A leucine on a helix of the target, a putative phage regulatory protein from Pseudomonas, lies at the heart of the site, with much of a nanobody's CDR3 gathered around it. Nothing here is measured: structures and effects on binding are all model predictions.

Target sequence: MTPIEKLVDFFGGQTKTALALDVSQAAVSYWVAGIHPMGAEKAFRAEELTGGQITARELCIRQKQPQSAA

Starting nanobody: EVQLVESGGGLVQPGGSLRLSCTASGMISSINIMGWYRQAPGNQRELAATITDDGRTKYADSVKGRFTISRDKNTVYLQMNSLKPEDTAVYYCHLLNFSGRKGVDLYWGQGTQVTVSS

Modelled complex:
């Protein structure tokens, strides 16, 4: 799972994630789809709320993920 | 307003068991996430287990199969079996309280020491 997918799973869905971070559900769906990056302020709040389980670094830093050819 | 009170820590031999408890008092929303995090000296705090208001559980890989999180209303329990020296840490109760207002409120307990040593 991507860091944002792990975050959504942590809160129990996109709606709960949006509520927890005080953003629209659309914003969360755009993060999950990779259309928009998560902002630093919300990424640090997410790290705080998850007790470091998902870090702001991994939510914000654009890194190439290993890709499956299949 | 909201307070978390932990208990159940102590000294135990490898292979032993302990049960932690944490009670949240005050105005607790029906939507919440409770859990246990742990921190060994010199290390970052890490998740051990979480449980939602509707009973969904998650575990760190390092404790999966040995620890069981459960809850009774606003009290969360962590049953720790087959304890290892690497489980030695301060265990903190964690609460995310979805108050129905913007955002969520975060609370931490004071910590309870668990020491696994012969």
């Amino acid at each position: 799972m991507t860091p944002i997918e792990k975050l959504v799973d942590f809160f129990g869905g996109q709606t709960k994630t949006a509520l927890a971070l005080d953003v629209s559900q659309a914003a969360v769906s755009y993060w999950v789809a990779g259309i928009h990056p998560m902002g630093a302020e919300k990424a640090f709040r997410a790290e705080e709320l998850t007790g470091g389980q998902i870090t702001a670094r991994e939510l914000c830093i654009r890194q190439k993920q290993p890709q499956s050819a299949a | 307003e909201v307070q978390l009170v932990e208990s159940g820590g102590g000294l135990v031999q490898p292979g032993g068991s302990l049960r932690l408890s944490c009670t949240a008092s005050g105005m607790i929303s029906s939507i919440n996430i409770m859990g246990w995090y742990r921190q060994a000296p010199g290390n970052q705090r890490e998740l051990a287990a979480t449980i939602t208001d509707d009973g969904r559980t998650k575990y760190a890989d390092s404790v999966k199969g040995r620890f069981t999180i459960s809850r009774d209303k606003n009290t969360v329990y962590l049953q720790m079996n087959s304890l290892k020296p690497e489980d030695t840490a301060v265990y903190y109760c964690h609460l995310l309280n979805f108050s129905g207002r913007k955002g969520v409120d975060l609370y931490w307990g004071q910590g309870t020491q668990v020491t696994v040593s012969s």

Numbering runs sequentially along each chain, without an antibody scheme, and swaps are always in the binder. The central leucine is target L49. Binder H94 hydrogen-bonds to its backbone, while L96, V104 and L106 pack around it. Nearby, binder F98 covers target L19 and A20. In CDR2, D53 and K58 form salt bridges with target K16 and D9, respectively.

## Design 1

L96→N/G103→I/V104→T ranks far worse than the start. L96 originally rests against target F10, F11 and L49, and V104 against target A20 and L49. The variant cannot be placed reliably. Polar groups probably suit this greasy surface poorly, though the added bulk at 103 may also contribute.

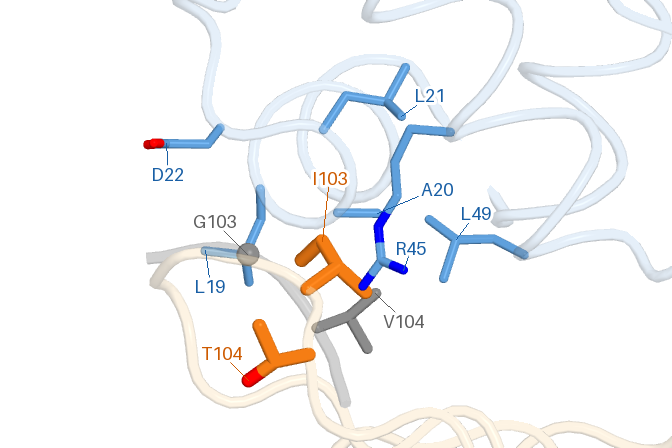
V104→T and G103→I laid onto the earlier pose near target A20, D22 and L49, with old side chains gray, new ones orange and target residues blue. Dashes in these pictures mark polar contacts in a single prediction; the text follows the consensus of the predictions, so the two can differ.

## Design 2

K58→R/L96→S is a far poorer predicted binder than the start. No dependable pose emerges. Arginine keeps the charge that pairs with target D9, so suspicion falls more on serine, which is too small and polar to replace leucine against the target's phenylalanines.

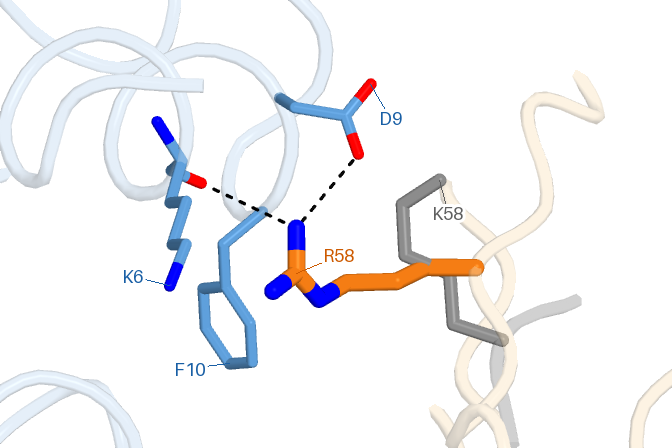
K58→R beside target K6, D9 and F10.

## Design 3

L96→I/F98→Y ranks better than the start and becomes the best design so far. I96 keeps hydrophobic contact with target F10 and L49 but gives up F11. Y98 still covers target L19 and A20 and adds a hydrogen bond to the backbone of target K16. Either swap could supply the gain, and both carry forward.

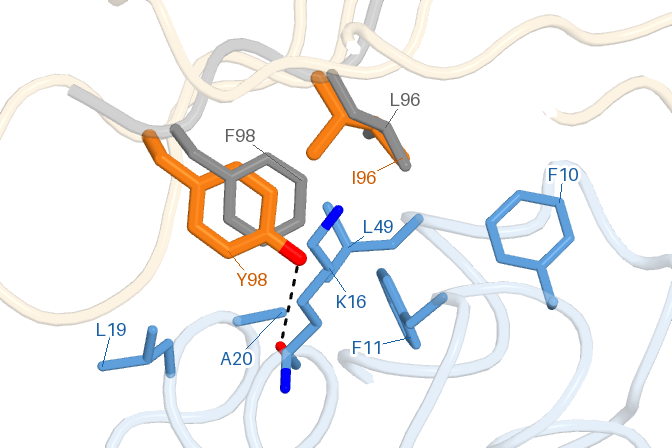
F98→Y and L96→I among target F10, K16, L19, A20 and L49.

## Design 4

Y98→I/L106→P ranks far worse than design 3. I98 reaches target L19 and A20 but loses the hydrogen bond, while P106 retains leucine's contacts with target E48 and L49. Binder V104 also loses its packing, and a new salt bridge from D105 to target R45 apparently cannot compensate, perhaps because D105 also nears the like charge of target E48.

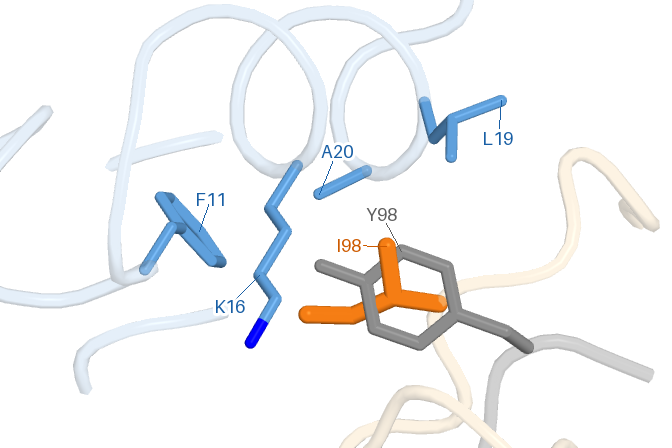
Y98→I beside target K16, L19 and A20.

## Design 5

T50→V/D53→G/I96→L yields a poorer predicted binder than design 3. Binder T50 only grazes the target to begin with, and L96 meets the same residues as I96. The likeliest cost is therefore the salt bridge to target K16, which glycine cannot make.

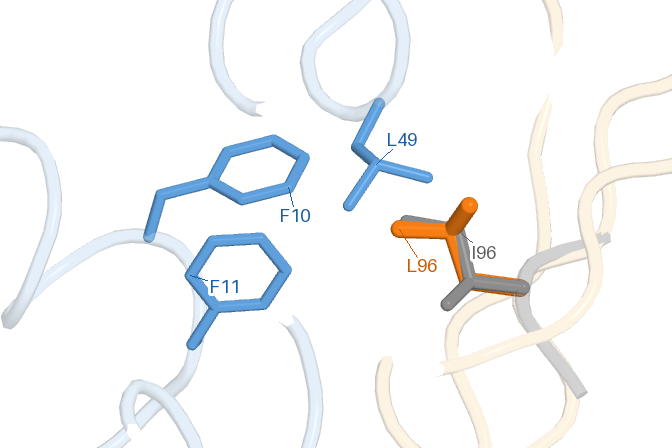
I96→L beside target F10, F11 and L49.

## Design 6

With Y98→I/K102→I/V104→G, the nanobody ranks far worse than design 3. G104 trades side-chain packing for a backbone hydrogen bond with target A20, and I102 scarcely reaches target D22. The ring and hydrogen bond at 98 disappear, and binder H94 and L106 lose hold of target L49, suggesting a loosened core.

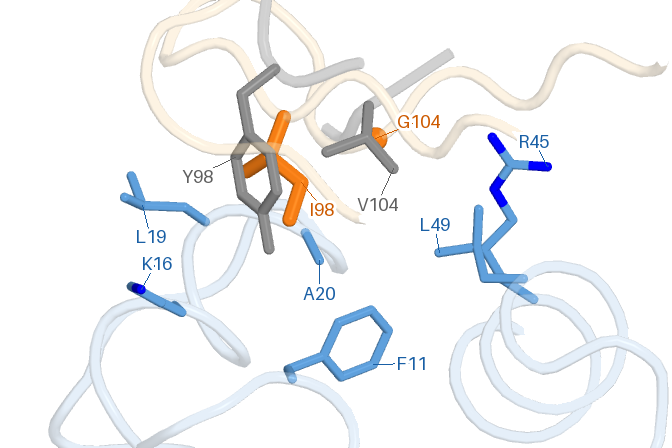
Y98→I and V104→G near target K16, A20, R45 and L49.

## Design 7

K58→I/V104→Q/L106→H is a far poorer predicted binder than design 3. Its pose is uncertain. The swaps remove the charge facing target D9 and put polar groups where aliphatic ones flank target L49, and either change could be damaging.

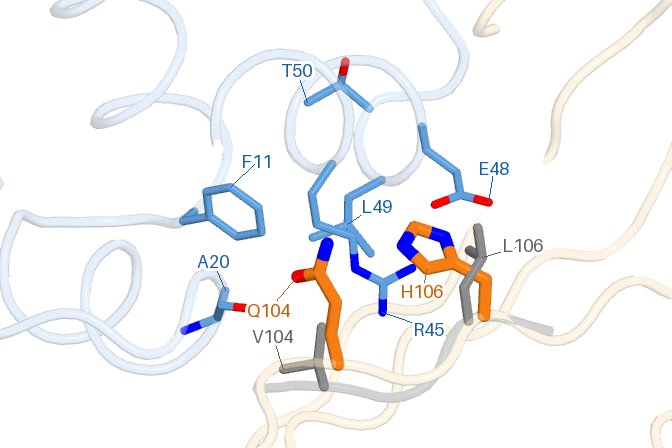
V104→Q and L106→H laid onto the earlier pose near target A20, E48 and L49.

## Design 8

Y98→M/K102→W/G103→D ranks far worse than design 3. Flexible M98 still touches target L19 and A20 but lacks tyrosine's flat ring and hydroxyl. Neither W102 nor D103 finds a steady partner, and an aspartate may be unwelcome so near target D22.

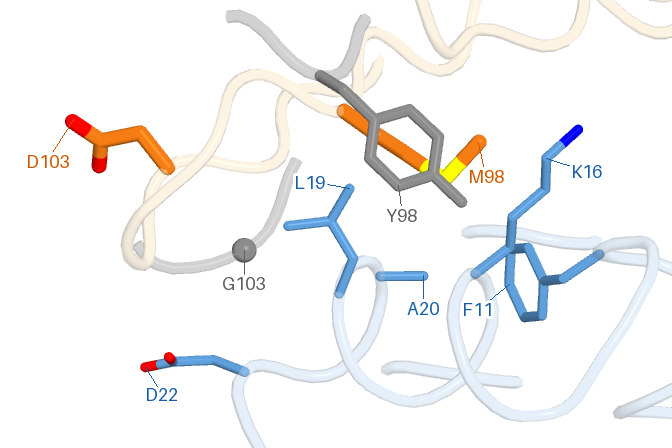
Y98→M and G103→D near target L19, A20 and D22.

## Design 9

V104→G/L106→P ranks about the same as design 3, which remains the best design so far. G104 again exchanges packing for a backbone bond with target A20, P106 preserves the contacts with target E48 and L49, and D105 pairs with target R45. Tolerance of these swaps points to Y98→I as the likely liability in designs 4 and 6.

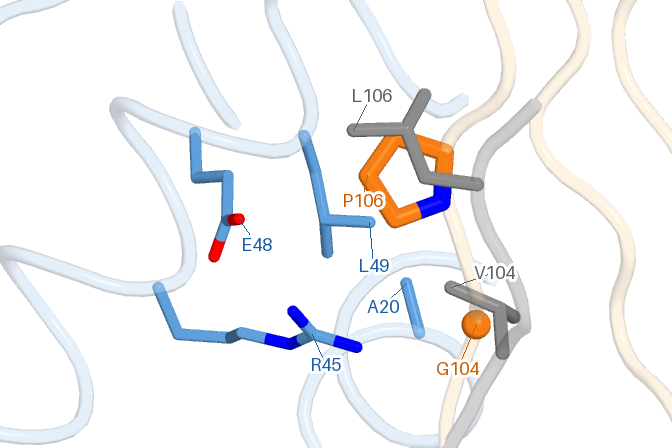
V104→G and L106→P beside target A20, R45, E48 and L49.

## Design 10

I96→V/D105→L makes a far poorer predicted binder than design 3. Valine, a carbon smaller, loses target F10 and only brushes L49. Position 105 stays at the fringe of target R45, now without a complementary charge. Lost core packing is a plausible cause, but the swaps are not separated.

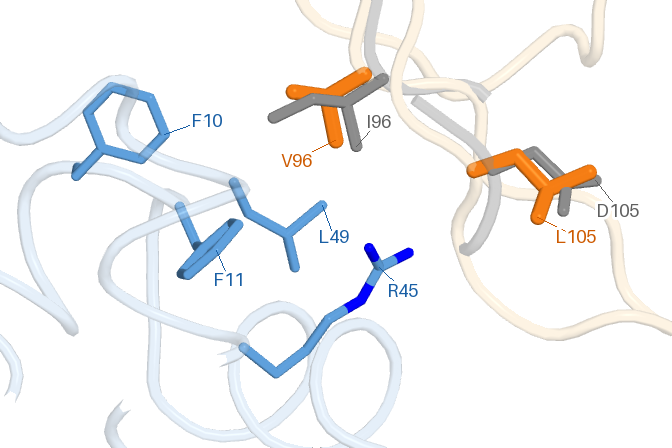
I96→V and D105→L near target F10, R45 and L49.

## Design 11

Y98→F/K102→R/V104→A ranks better than design 3, and all three swaps carry forward. F98 lies against target K16, L19 and A20, so tyrosine's hydrogen bond appears dispensable. A104 loses target L49 but keeps its packing on A20 and bond to R45, adding a backbone bond with A20. A smaller side chain may let the loop settle closer. R102 hardly engages target D22.

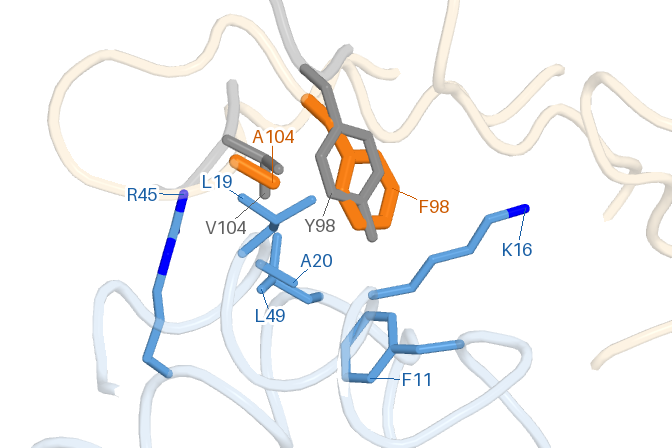
Y98→F and V104→A among target K16, L19, A20 and R45.

## Design 12

T50→A/K58→E/I96→N ranks far worse than design 11. No reliable pose is found. Glutamate would face target D9 with a like charge, and asparagine would bring an amide against target F10 and L49, so both are plausible causes.

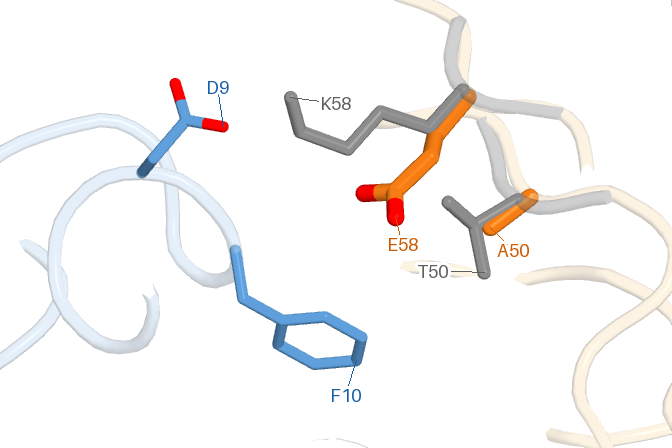
Binder K58→E and T50→A laid onto the earlier pose beside target D9 and F10.

## Design 13

D53→N/R101→Y/D105→H is a poorer predicted binder than design 11. Positions 101 and 105 make little contact before or after. Asparagine resembles aspartate in shape but is neutral, and the salt bridge to target K16 vanishes. As in design 5, that charge seems useful.

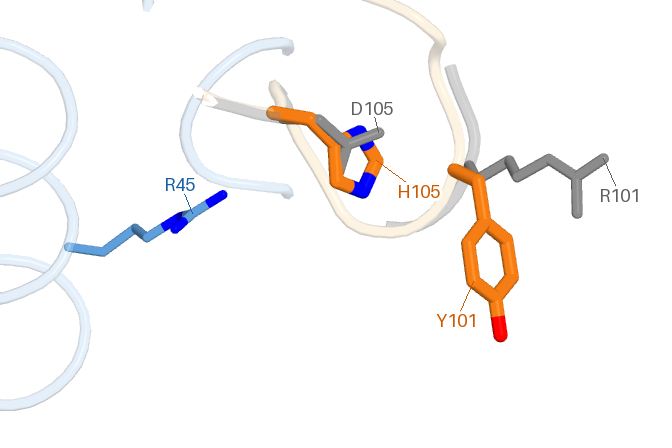
D105→H and R101→Y with target R45.

## Design 14

I33→M/H94→V/A104→L ranks far worse than design 11. The binding geometry is unresolved. Valine cannot reproduce histidine's hydrogen bond to the backbone of target L49, leucine may crowd the close approach to target A20, and methionine could disturb CDR1 packing against target F11.

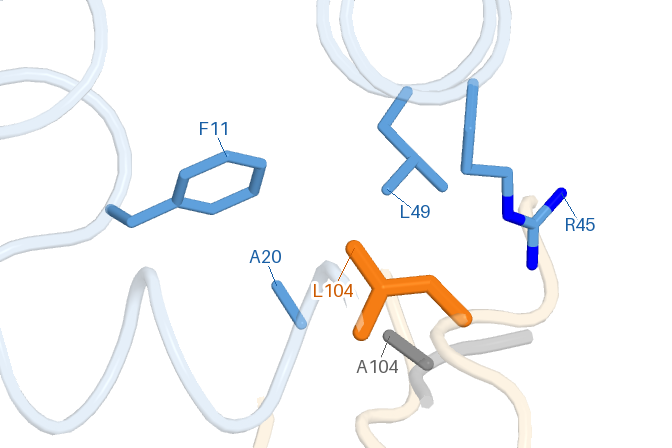
A104→L beside target A20, R45 and L49.

## Design 15

I31→E/R102→K/A104→F gives a far poorer predicted binder than design 11. It has no trustworthy pose. Earlier designs accommodate K102, leaving two likelier causes: a bulky ring where alanine nestles against target A20, and the loss of I31, a CDR1 residue that leans on target K16.

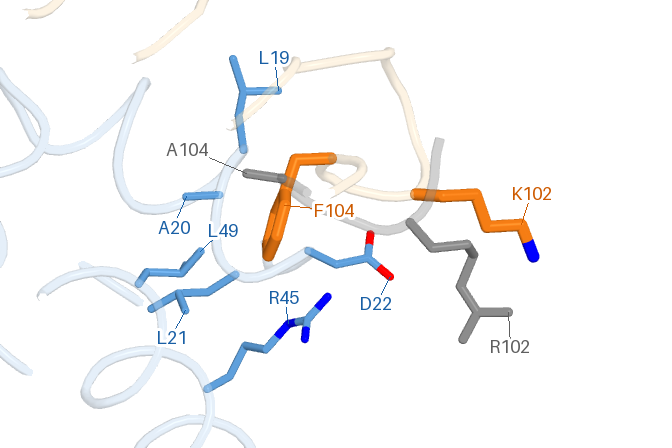
A104→F and R102→K near target A20, D22 and L49.

## Design 16

D53→E/I96→V/A104→V ranks far worse than design 11. Although each swap is conservative, the nanobody cannot be placed with confidence. Earlier designs accept V104, so less bulk against target F10 or a longer acid facing target K16 may matter, but no contacts are available to settle this.

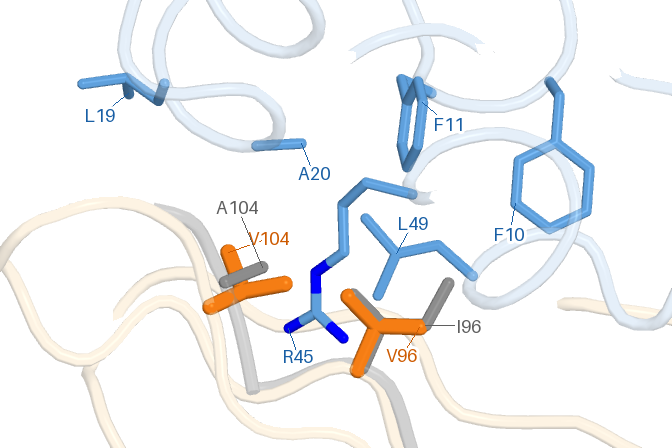
A104→V and I96→V near target F10, A20 and L49.

## Design 17

F98→G/D105→T/L106→V is a poorer predicted binder than design 11. Glycine abandons target K16, L19 and A20, while V106 keeps target L49 but loses E48. New packing by I96 on target F11 and A104 on target L49 may cushion the loss of the ring.

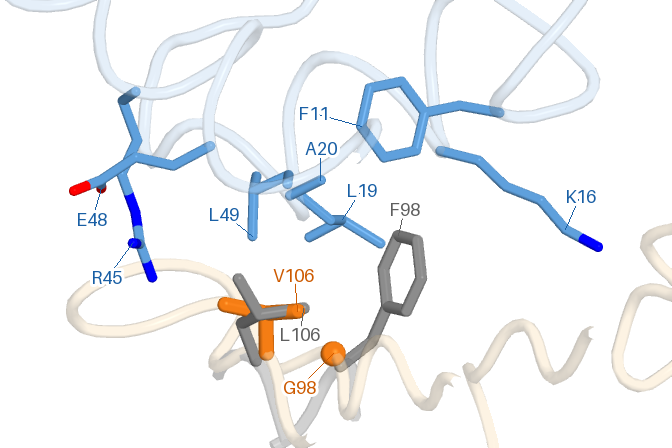
L106→V and F98→G near target L19, A20, E48 and L49.

## Design 18

I96→V/R102→S/L106→A ranks level with design 11 and is not carried forward. V96 and A106 lose target F10 and E48, respectively, but both hold L49. A104 now joins them there, and D105 pairs with target R45. These gains may explain why valine is tolerated here, unlike in designs 10 and 16.

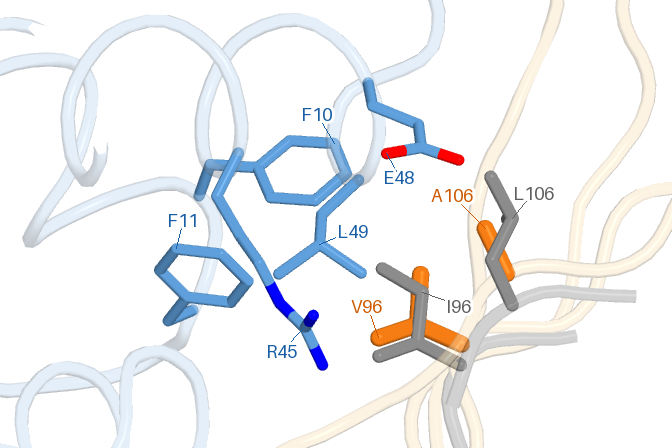
I96→V and L106→A near target F10, E48 and L49.

## Design 19

R102→I/D105→T/L106→P is a better predicted binder than design 11, and its swaps are kept. I102 and T105 remain peripheral, P106 retains target E48 and L49, and A104 gains contact with L49. Proline may stiffen the loop favorably in this setting, though designs 4 and 9 show that it guarantees no gain.

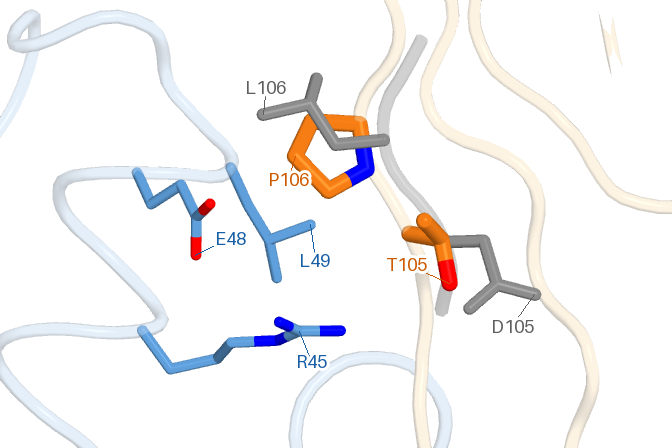
L106→P and D105→T beside target R45, E48 and L49.

## The resulting nanobody

Design 19 is the best overall and a far better predicted binder than the start, with a confidently modelled interface. Its net swaps, L96→I/K102→I/V104→A/D105→T/L106→P, all lie in CDR3.

Final sequence: EVQLVESGGGLVQPGGSLRLSCTASGMISSINIMGWYRQAPGNQRELAATITDDGRTKYADSVKGRFTISRDKNTVYLQMNSLKPEDTAVYYCHLINFSGRIGATPYWGQGTQVTVSS

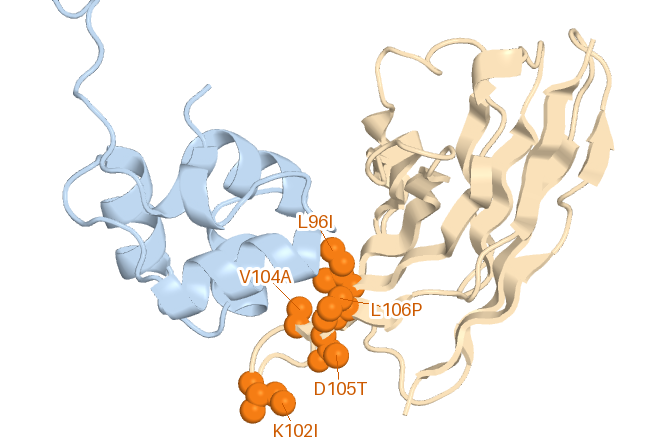
The final complex, with the target pale blue, the binder pale orange and side chains that differ from the start as orange spheres.

## What the target wants

The predictions favor a compact hydrophobic CDR3 surface around target L49, although every design combines swaps and preferences at single positions are inferred. Isoleucine suits binder position 96, against target F10 and L49. An aromatic ring suits 98, over target L19 and A20. Alanine at 104 combines packing with backbone bonds to target A20 and R45, and proline or leucine fits 106, beside target E48 and L49. Position 102 accepts varied chemistry.

Around this core, the favored designs keep binder D53 and K58 paired with target K16 and D9, and binder H94 and Y37 bonded to the backbone of target L49 and T50. Binder I33 rests on target F11, while framework L47 and W108 cover target Q53 and G51. The framework contacts are never varied.

The predictions argue against polar residues at 96, 104 or 106, bulky ones at 104, losing the ring at 98, and removing either CDR2 salt bridge. Valine at 96 is a risk that appears to depend on its neighbors.